# Mutational analysis of a minibinder against a LuxR family regulator

The target is a LuxR family transcriptional regulator from Burkholderiales.

Target sequence: MANSRAVEEDAASEETAPMKKNMLIVEDHPFVAEATKSLFLAMADDHVEISRNSDDAMARLHARTDWFRIWLDVDVPGAQGLSLVRHVHDIGLAPRAAVITASDNPQWQADVESMGFLGYVLKTASVEEFSRALRDIMNGRPCFSRSRHPRQPSHLTHRQIEILSLLHDGLNTKHIARQLNLSPGTIDNHVSNVISALRANDRTHAVALGMQYGYIRHHA

Starting binder, the first template: MKLTPEQVIEIIRVGPYMDELKEFGKDSPFKSKEERKKVIKELKEYQKDPEKAKEFREYFFNR

A model of the two together, with the target as the first chain:
Amino acid sequence: MANSRAVEEDAASEETAPMKKNMLIVEDHPFVAEATKSLFLAMADDHVEISRNSDDAMARLHARTDWFRIWLDVDVPGAQGLSLVRHVHDIGLAPRAAVITASDNPQWQADVESMGFLGYVLKTASVEEFSRALRDIMNGRPCFSRSRHPRQPSHLTHRQIEILSLLHDGLNTKHIARQLNLSPGTIDNHVSNVISALRANDRTHAVALGMQYGYIRHHA
Amino acid sequence: MKLTPEQVIEIIRVGPYMDELKEFGKDSPFKSKEERKKVIKELKEYQKDPEKAKEFREYFFNR
């Protein structure tokens, strides 16, 4: 009998699939996006698309559904909270998608996991943990960053993010207070709380961490 | 500049902010916008290089 059974084709599915696998990277930092693309192309001879905002990402997700992996940073222009994550779930692509973010938000992680995503990976993980998570996700293994390094509630409030953004723009306390119709003492308290929440050394470090964690955008 | 697989992972993780976060390194190749543009160009060249792809795969999957 020359009929070779496809007995192990399903177990080695990568051998029977087309060599090209479609990848979507949703990331507004071109530096990061190109590095991510280099990694994906090294893993397979893949077609990789980069989207830098929510509207463009949704258009690409609408145009085709044969995505092998979707790599989402939730903090891109036009996204609100988990809006893009929910959209990916609603179109049935969650099992092929992972969230990579600086946003250490336990409720978001729980929501993403409950939607059946492959992962929720914190950019604040060690390089070794981050690499392992990427490897697991690309192999289709669920990966959710648990609190190996427990952090106090580090999720910034909308007001804290607003103040952090104004600090990034170079406004001093008096200017921020006037703009938000609050006292300078109130702004000082907010800044102190933001520094503490981010575990920063000072306000300059807090702004840098805010950019790293995705609370505010890097100026062009 | 020659990027290693580990450096590519660091770019994914913290790349845009490394020059602003002194705690991550003093010899960052990402000190300026011009240097970041050079890295992007290098990344795009590596995307077309089969030997670089093999190096990344070996680093990442150990096989």
């Amino acid at each position: 009998m020359a009929n070779s059974r496809a007995v192990e084709e399903d177990a080695a599915s990568e051998e029977t699939a087309p060599m090209k696998k479609n990848m979507l990277i949703v990331e507004d930092h071109p530096f990061v996006a190109e590095a991510t693309k280099s990694l994906f192309l090294a893993m397979a001879d893949d077609h990789v698309e980069i989207s830098r905002n929510s509207d463009d990402a949704m258009a690409r997700l609408h145009a085709r559904t044969d995505w092998f992996r979707i790599w989402l940073d939730v903090d891109v222009p036009g996204a609100q909270g988990l809006s893009l994550v929910r959209h990916v779930h609603d179109i049935g692509l969650a099992p092929r998608a992972a969230v990579i973010t600086a946003s250490d938000n336990p409720q978001w992680q729980a929501d993403v996991e409950s939607m059946g995503f492959l992962g929720y990976v914190l950019k604040t993980a060690s390089v070794e943990e981050f690499s392992r998570a990427l490897r697991d996700i690309m192999n289709g293994r669920p990966c959710f960053s648990r609190s190996r390094h427990p952090r106090q509630p580090s999720h910034l409030t909308h007001r804290q993010i607003e103040i952090l953004s104004l600090l990034h723009d170079g406004l001093n306390t008096k200017h921020i207070a006037r703009q938000l119709n609050l006292s300078p003492g109130t702004i000082d308290n907010h800044v102190s709380n933001v520094i503490s929440a981010l575990r920063a050394n000072d306000r300059t470090h807090a702004v840098a961490l805010g950019m790293q964690y995705g609370y505010i955008r890097h100026h062009a | 500049m020659k990027l290693t697989p580990e450096q590519v992972i660091e770019i994914i993780r913290v790349g845009p902010y490394m020059d602003e976060l002194k705690e991550f390194g003093k010899d960052s190749p990402f000190k300026s916008k011009e240097e970041r543009k050079k890295v992007i160009k290098e990344l795009k060249e590596y995307q077309k290089d089969p030997e670089k792809a093999k190096e990344f795969r070996e680093y990442f999957f150990n096989r």

All structures and binding effects described here are computed, not measured.

## 1. Leu21Phe + Gln47Tyr

This mutant is predicted to diminish binding and is set aside. Gln47, in binder helix 2, hydrogen bonds to target Glu34 and Ser38, whereas tyrosine retains only contact with target Leu41. Binder loop residue 21 also loses target Gln212. Because Leu21Phe is tolerated in another combination, the lost hydrogen bonds are the likelier cause.

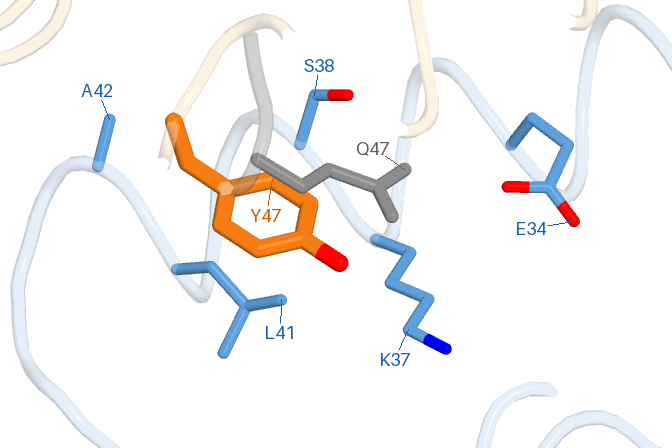
Gln47Tyr near target Glu34, Ser38 and Leu41, with the old side chain gray, the new one orange and target residues blue. Here and below, any dashes link polar atoms that lie close in one sampled model; only those that persist from model to model count as bonds in the text.

## 2. Tyr17Ser + Arg36Leu

Predicted binding is essentially unchanged, and the template is kept. Serine in binder helix 1 gives up the tyrosine's contacts with target Met211 and Gln212, and the binder shifts. In helix 2, leucine rests against target Phe31 as arginine does, suggesting that this contact needs aliphatic bulk more than charge.

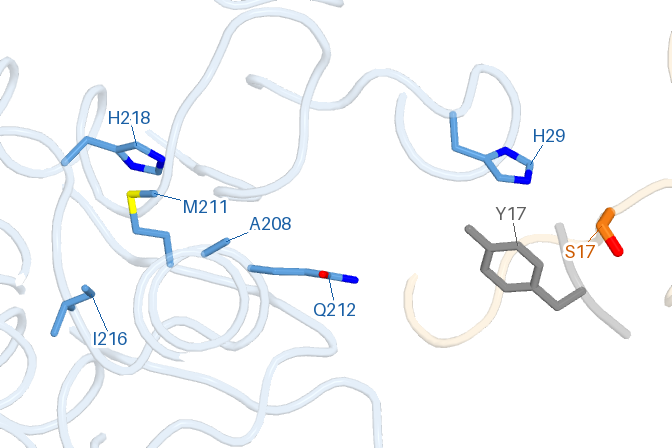
Tyr17Ser near target Ala208, Met211 and Gln212.

## 3. Tyr17Lys + Leu43His

By the model, this mutant is far less likely to bind, and it is discarded. No reliable complex emerges. In the template, binder Tyr17 lies against target Met211 and Gln212, and binder Leu43 against target Glu34 and Ala35. Placing charged or polar groups at these packing sites may be costly.

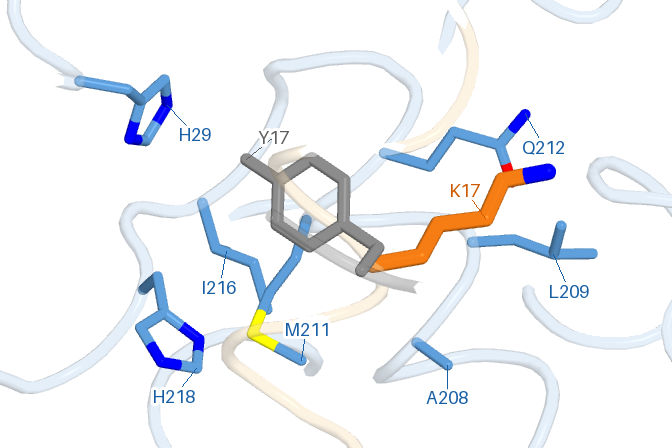
Tyr17Lys, overlaid on the template's pose, near target Met211 and Gln212.

## 4. Pro16Val + Phe60Met

The pair is computed to be favorable, and the mutant becomes the template. In binder helix 1, Val16 keeps target His29 but loses Val32, while binder Asp19 gains packing and a hydrogen bond with that histidine. In helix 3, flexible Met60 retains the ring's contacts with target Leu39, Leu134 and Arg135, though not Met43 or Ser131. A better fit around target His29 may contribute, but neither mutation is tested alone.

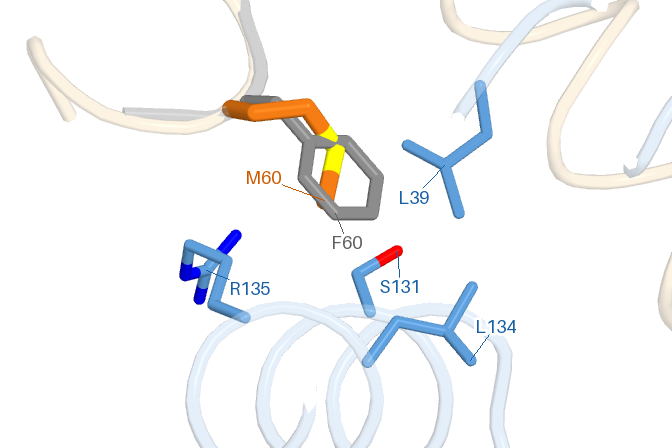
Phe60Met near target Leu39, Leu134 and Arg135.

## 5. Val14Met + Lys22Arg

These mutations are computed to be unfavorable and are dropped. Binder loop residue Lys22 touches the oppositely charged target Asp169, but arginine finds no stable partner. In helix 1, Met14 loses the valine's marginal contact with target Lys123. Binder Asp19 also releases target His29, so part of the cost may be indirect.

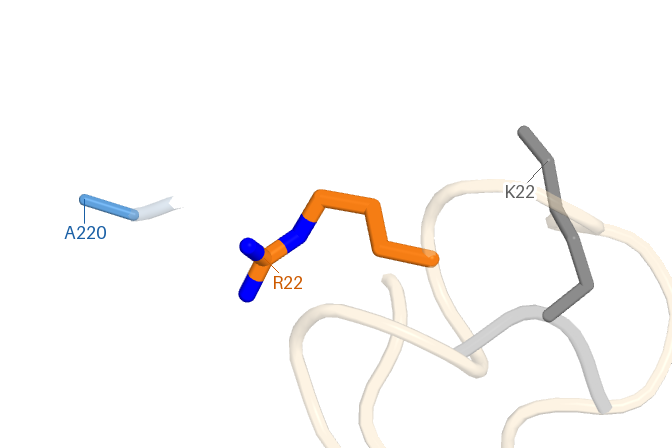
Lys22Arg shown with target Ala220.

## 6. Glu20Val + Lys22Gln + Met60Tyr

The combination is predicted to diminish binding sharply, so the template stands. The model cannot place this mutant with confidence. Valine cannot reproduce the hydrogen bond from binder Glu20 to target His218, glutamine removes the positive charge beside target Asp169, and tyrosine brings a hydroxyl toward target Leu39 and Leu134. Any of these could be responsible.

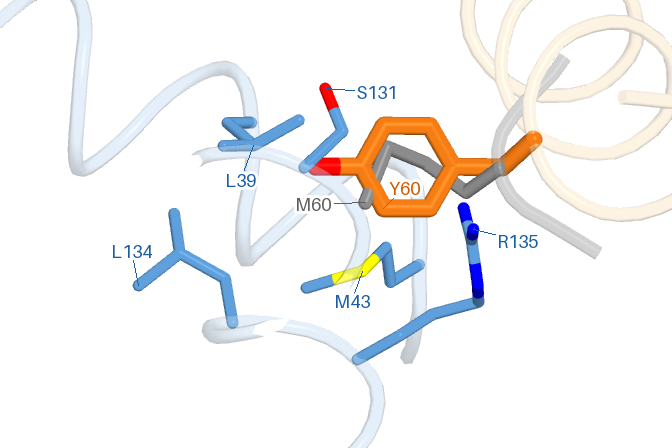
Met60Tyr near target Leu39, Met43 and Leu134.

## 7. Leu21Phe + Glu23Met

This pair is computed to be roughly neutral and is not adopted. In the binder loop, Phe21 trades the leucine's contacts with target His168 and Val207 for Thr204, perhaps an even exchange. Binder residue 23 makes no lasting contact as either glutamate or methionine.

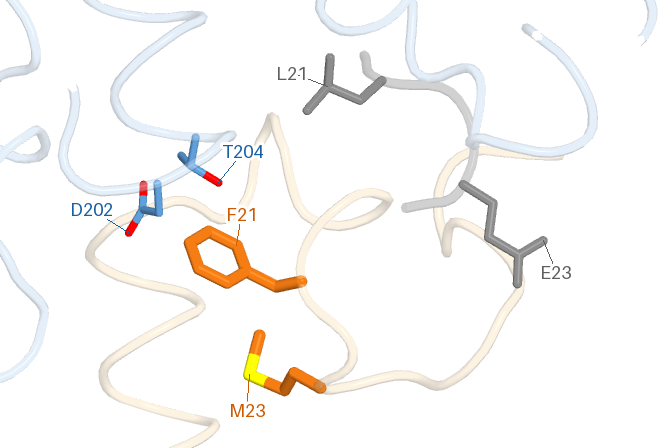
Leu21Phe + Glu23Met shown with target Asp202 and Thr204.

## 8. Val16Ala + Phe56Leu

These mutations are predicted to boost binding, and both enter the template. Binder Ala16 still touches target His29, and Leu56 in helix 3 keeps target Leu39 and Ala42 while giving up Ser38. Binder Ile9 now reaches target Leu39, and the backbone of binder Leu43 regains a hydrogen bond to target Ser38. The smaller side chains may let the helices settle better, although some contacts elsewhere are lost.

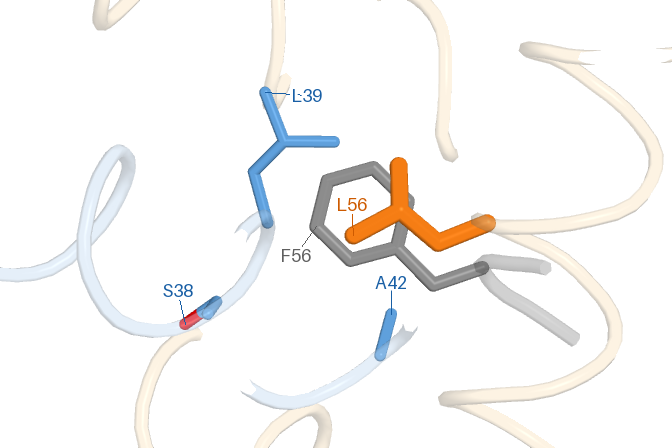
Phe56Leu near target Ser38, Leu39 and Ala42.

## 9. Ile11Phe + Ala16Val + Arg63Trp

The computed effect is strongly unfavorable, and the template is retained. In binder helix 1, Phe11 keeps target Phe31 but loses Ala35, while Val16 still meets target His29. At the binder's C terminus, tryptophan loses the arginine's faint contact with target Arg135, and binder Met60 stops packing against that residue. Since an earlier template carries Val16, the bulky aromatics are the likelier cause.

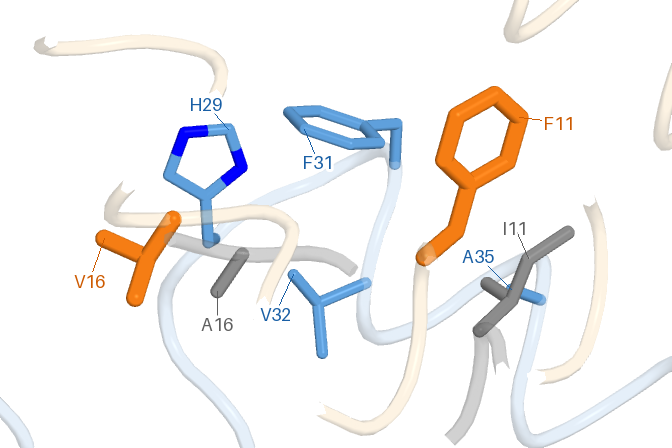
Ile11Phe + Ala16Val near target His29, Phe31 and Ala35.

## 10. Glu20Leu + Met60Phe

By the model, this mutant is about as likely to bind as the template, which stays. Binder Leu20 exchanges a hydrogen bond to target His218 for packing against target Met211. Binder Phe60 adds target Met43 to the methionine's contacts, while binder Asp19 loses its hydrogen bond to target His29. Gains and losses may cancel, and position 60 appears to accept either nonpolar residue.

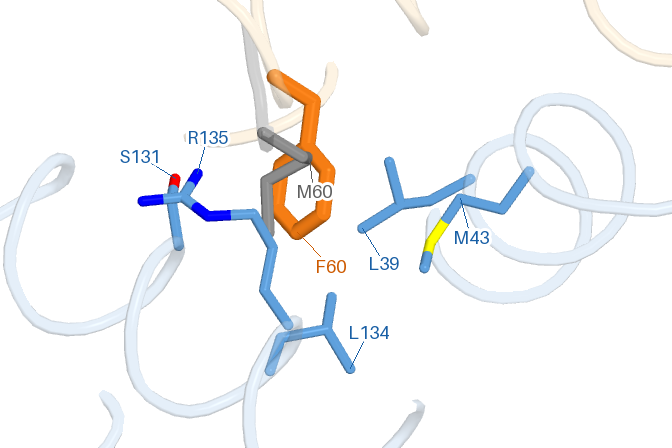
Met60Phe near target Leu39, Met43 and Arg135.

## 11. Ile9Asn + Ala53Leu

Little change in binding is predicted, and neither mutation is kept. In binder helix 1, polar Asn9 leaves the hydrophobic patch of target Leu39, Phe130 and Leu134 and only grazes Val127. In helix 3, Leu53 reaches target Leu41 as well as Ala42. The binder shifts, and new contacts, including binder Ile11 with target Val32, may compensate.

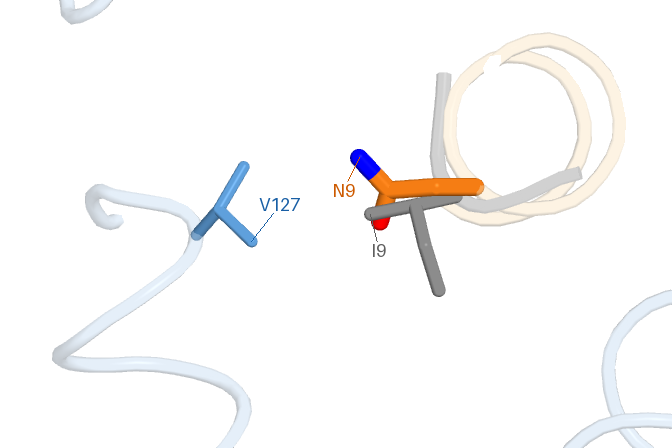
Ile9Asn near target Val127.

## 12. Val8Ile + Leu43Trp + Arg63Leu

This mutant is much less likely to bind, by the model, and is discarded. It has no dependable bound arrangement. In the template, binder Val8 and Leu43 both sit against target Ala35, while binder Arg63 only brushes target Arg135. Larger residues, especially tryptophan, may crowd the helix contact around that alanine.

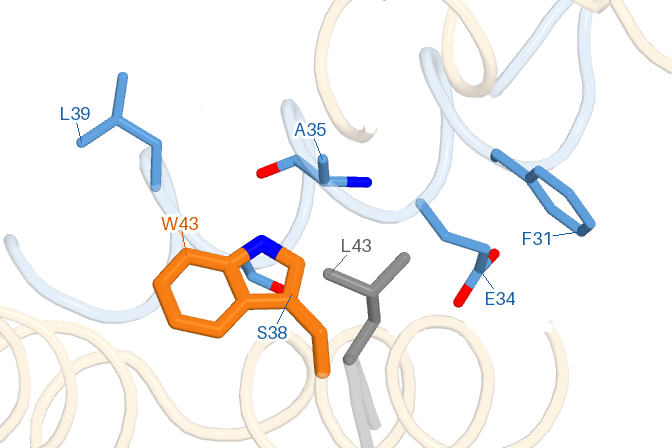
Leu43Trp, overlaid on the template's pose, near target Glu34, Ala35 and Ser38.

## 13. Gly15Trp + Lys44Tyr

Together these are predicted to diminish binding greatly, leaving the template as it is. The mutant's placement is uncertain. Gly15, in binder helix 1, lies just within reach of target His29 and Val32, where an indole ring may not fit. Tyrosine in helix 2 also removes the positive charge that binder Lys44 holds against target Glu34.

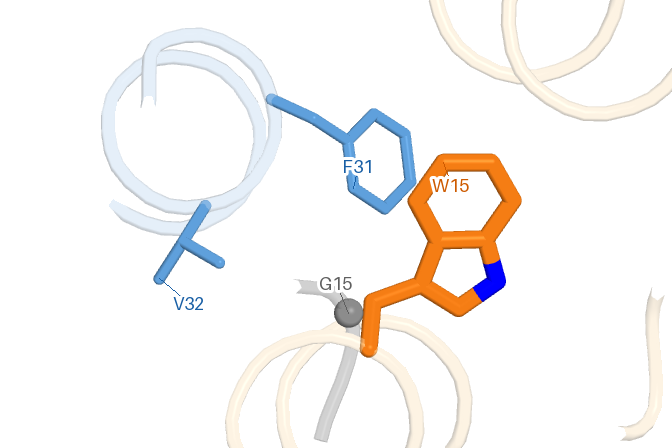
Gly15Trp near target Phe31 and Val32.

## 14. Arg57Lys + Phe61Ala + Arg63Gln

By the model, this mutant is more likely to bind, and it becomes the template. In binder helix 3, Lys57 loses the arginine's hydrogen bond to the backbone of target Ala42, and Ala61 largely withdraws from target Met43 and Arg135. Binder Gln63, unlike the loosely held arginine, settles against target Ser131 and Arg132, with a backbone hydrogen bond to Arg135. Binder Glu10 also gains target Val127 and a hydrogen bond to His205. Less positive charge near the target's arginines may help, though the three mutations are not separated.

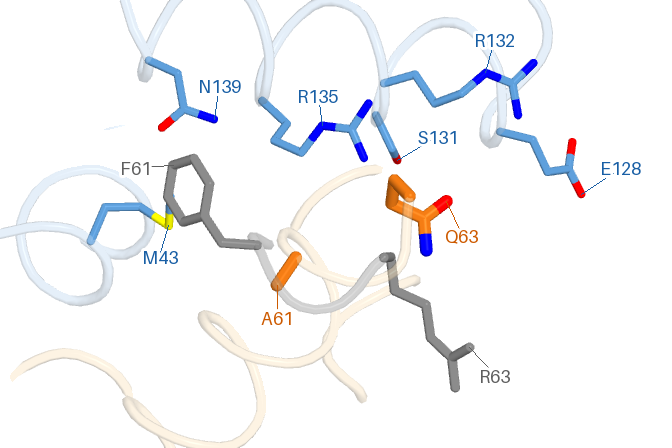
Phe61Ala + Arg63Gln near target Met43, Ser131, Arg132 and Arg135.

## 15. Gln7Ser + Arg36Ala

The pair is computed to be unfavorable and is not carried forward. In binder helix 1, Ser7 loses a marginal contact with target Asn201. In helix 2, Ala36 scarcely reaches target Phe31, and binder Asp19 disengages from target His29. As leucine is tolerated at position 36 in mutant 2, lost side-chain length is a more plausible cause than lost charge.

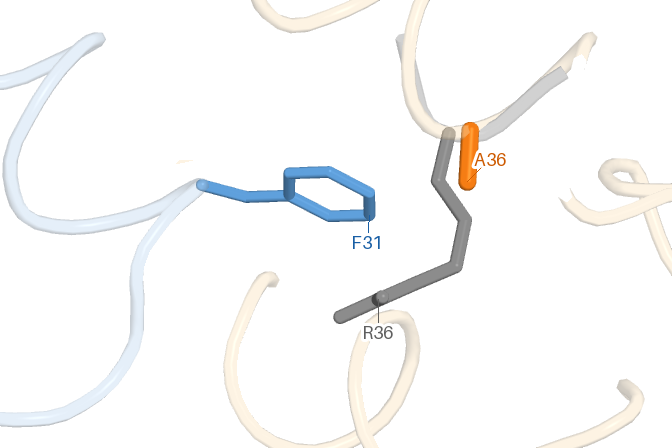
Arg36Ala near target Phe31.

## Final design and target preferences

The best design is mutant 14, which by the model is far more likely to bind than the starting binder. It carries Pro16Ala + Phe56Leu + Arg57Lys + Phe60Met + Phe61Ala + Arg63Gln.

Final sequence: MKLTPEQVIEIIRVGAYMDELKEFGKDSPFKSKEERKKVIKELKEYQKDPEKAKELKEYMANQ

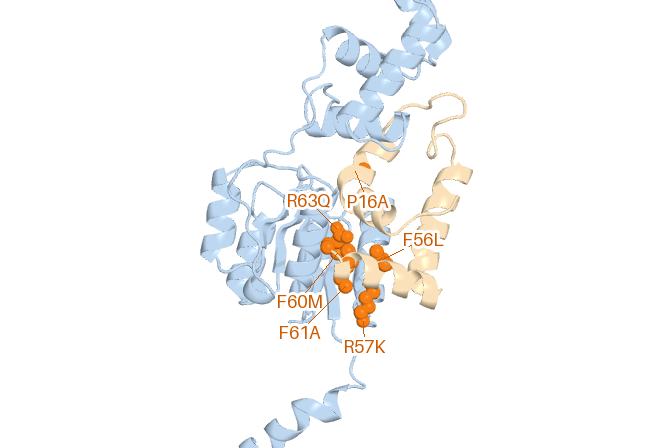
The final complex, with the target pale blue, the binder pale orange and side chains that differ from the start as orange spheres.

The predictions favor moderately sized nonpolar side chains over target Phe31, Ala35, Leu39, Phe130 and Leu134. Binder Val8, Ile9, Ile11, Ile12, Leu43, Leu56 and Met60 supply these, although position 9 tolerates asparagine in one combination and position 60 also accepts phenylalanine. Binder position 36 appears to need enough length to reach target Phe31, and alanine suits position 16 beside target His29.

Around this core, the favored design hydrogen bonds through binder Gln47 to target Glu34 and Ser38, binder Asp19 to target His29, binder Glu10 to target His205, and binder Arg13 to the backbone of target Lys123 and Ala125. It ends in a neutral polar side chain beside target Arg132 and Arg135.

Because every mutant combines changes, the preferences at single positions remain inferences. The predictions argue against large aromatics at binder positions 11, 15 and 43, histidine at 43, tyrosine at 47 or 60, and shortening residue 36 to alanine.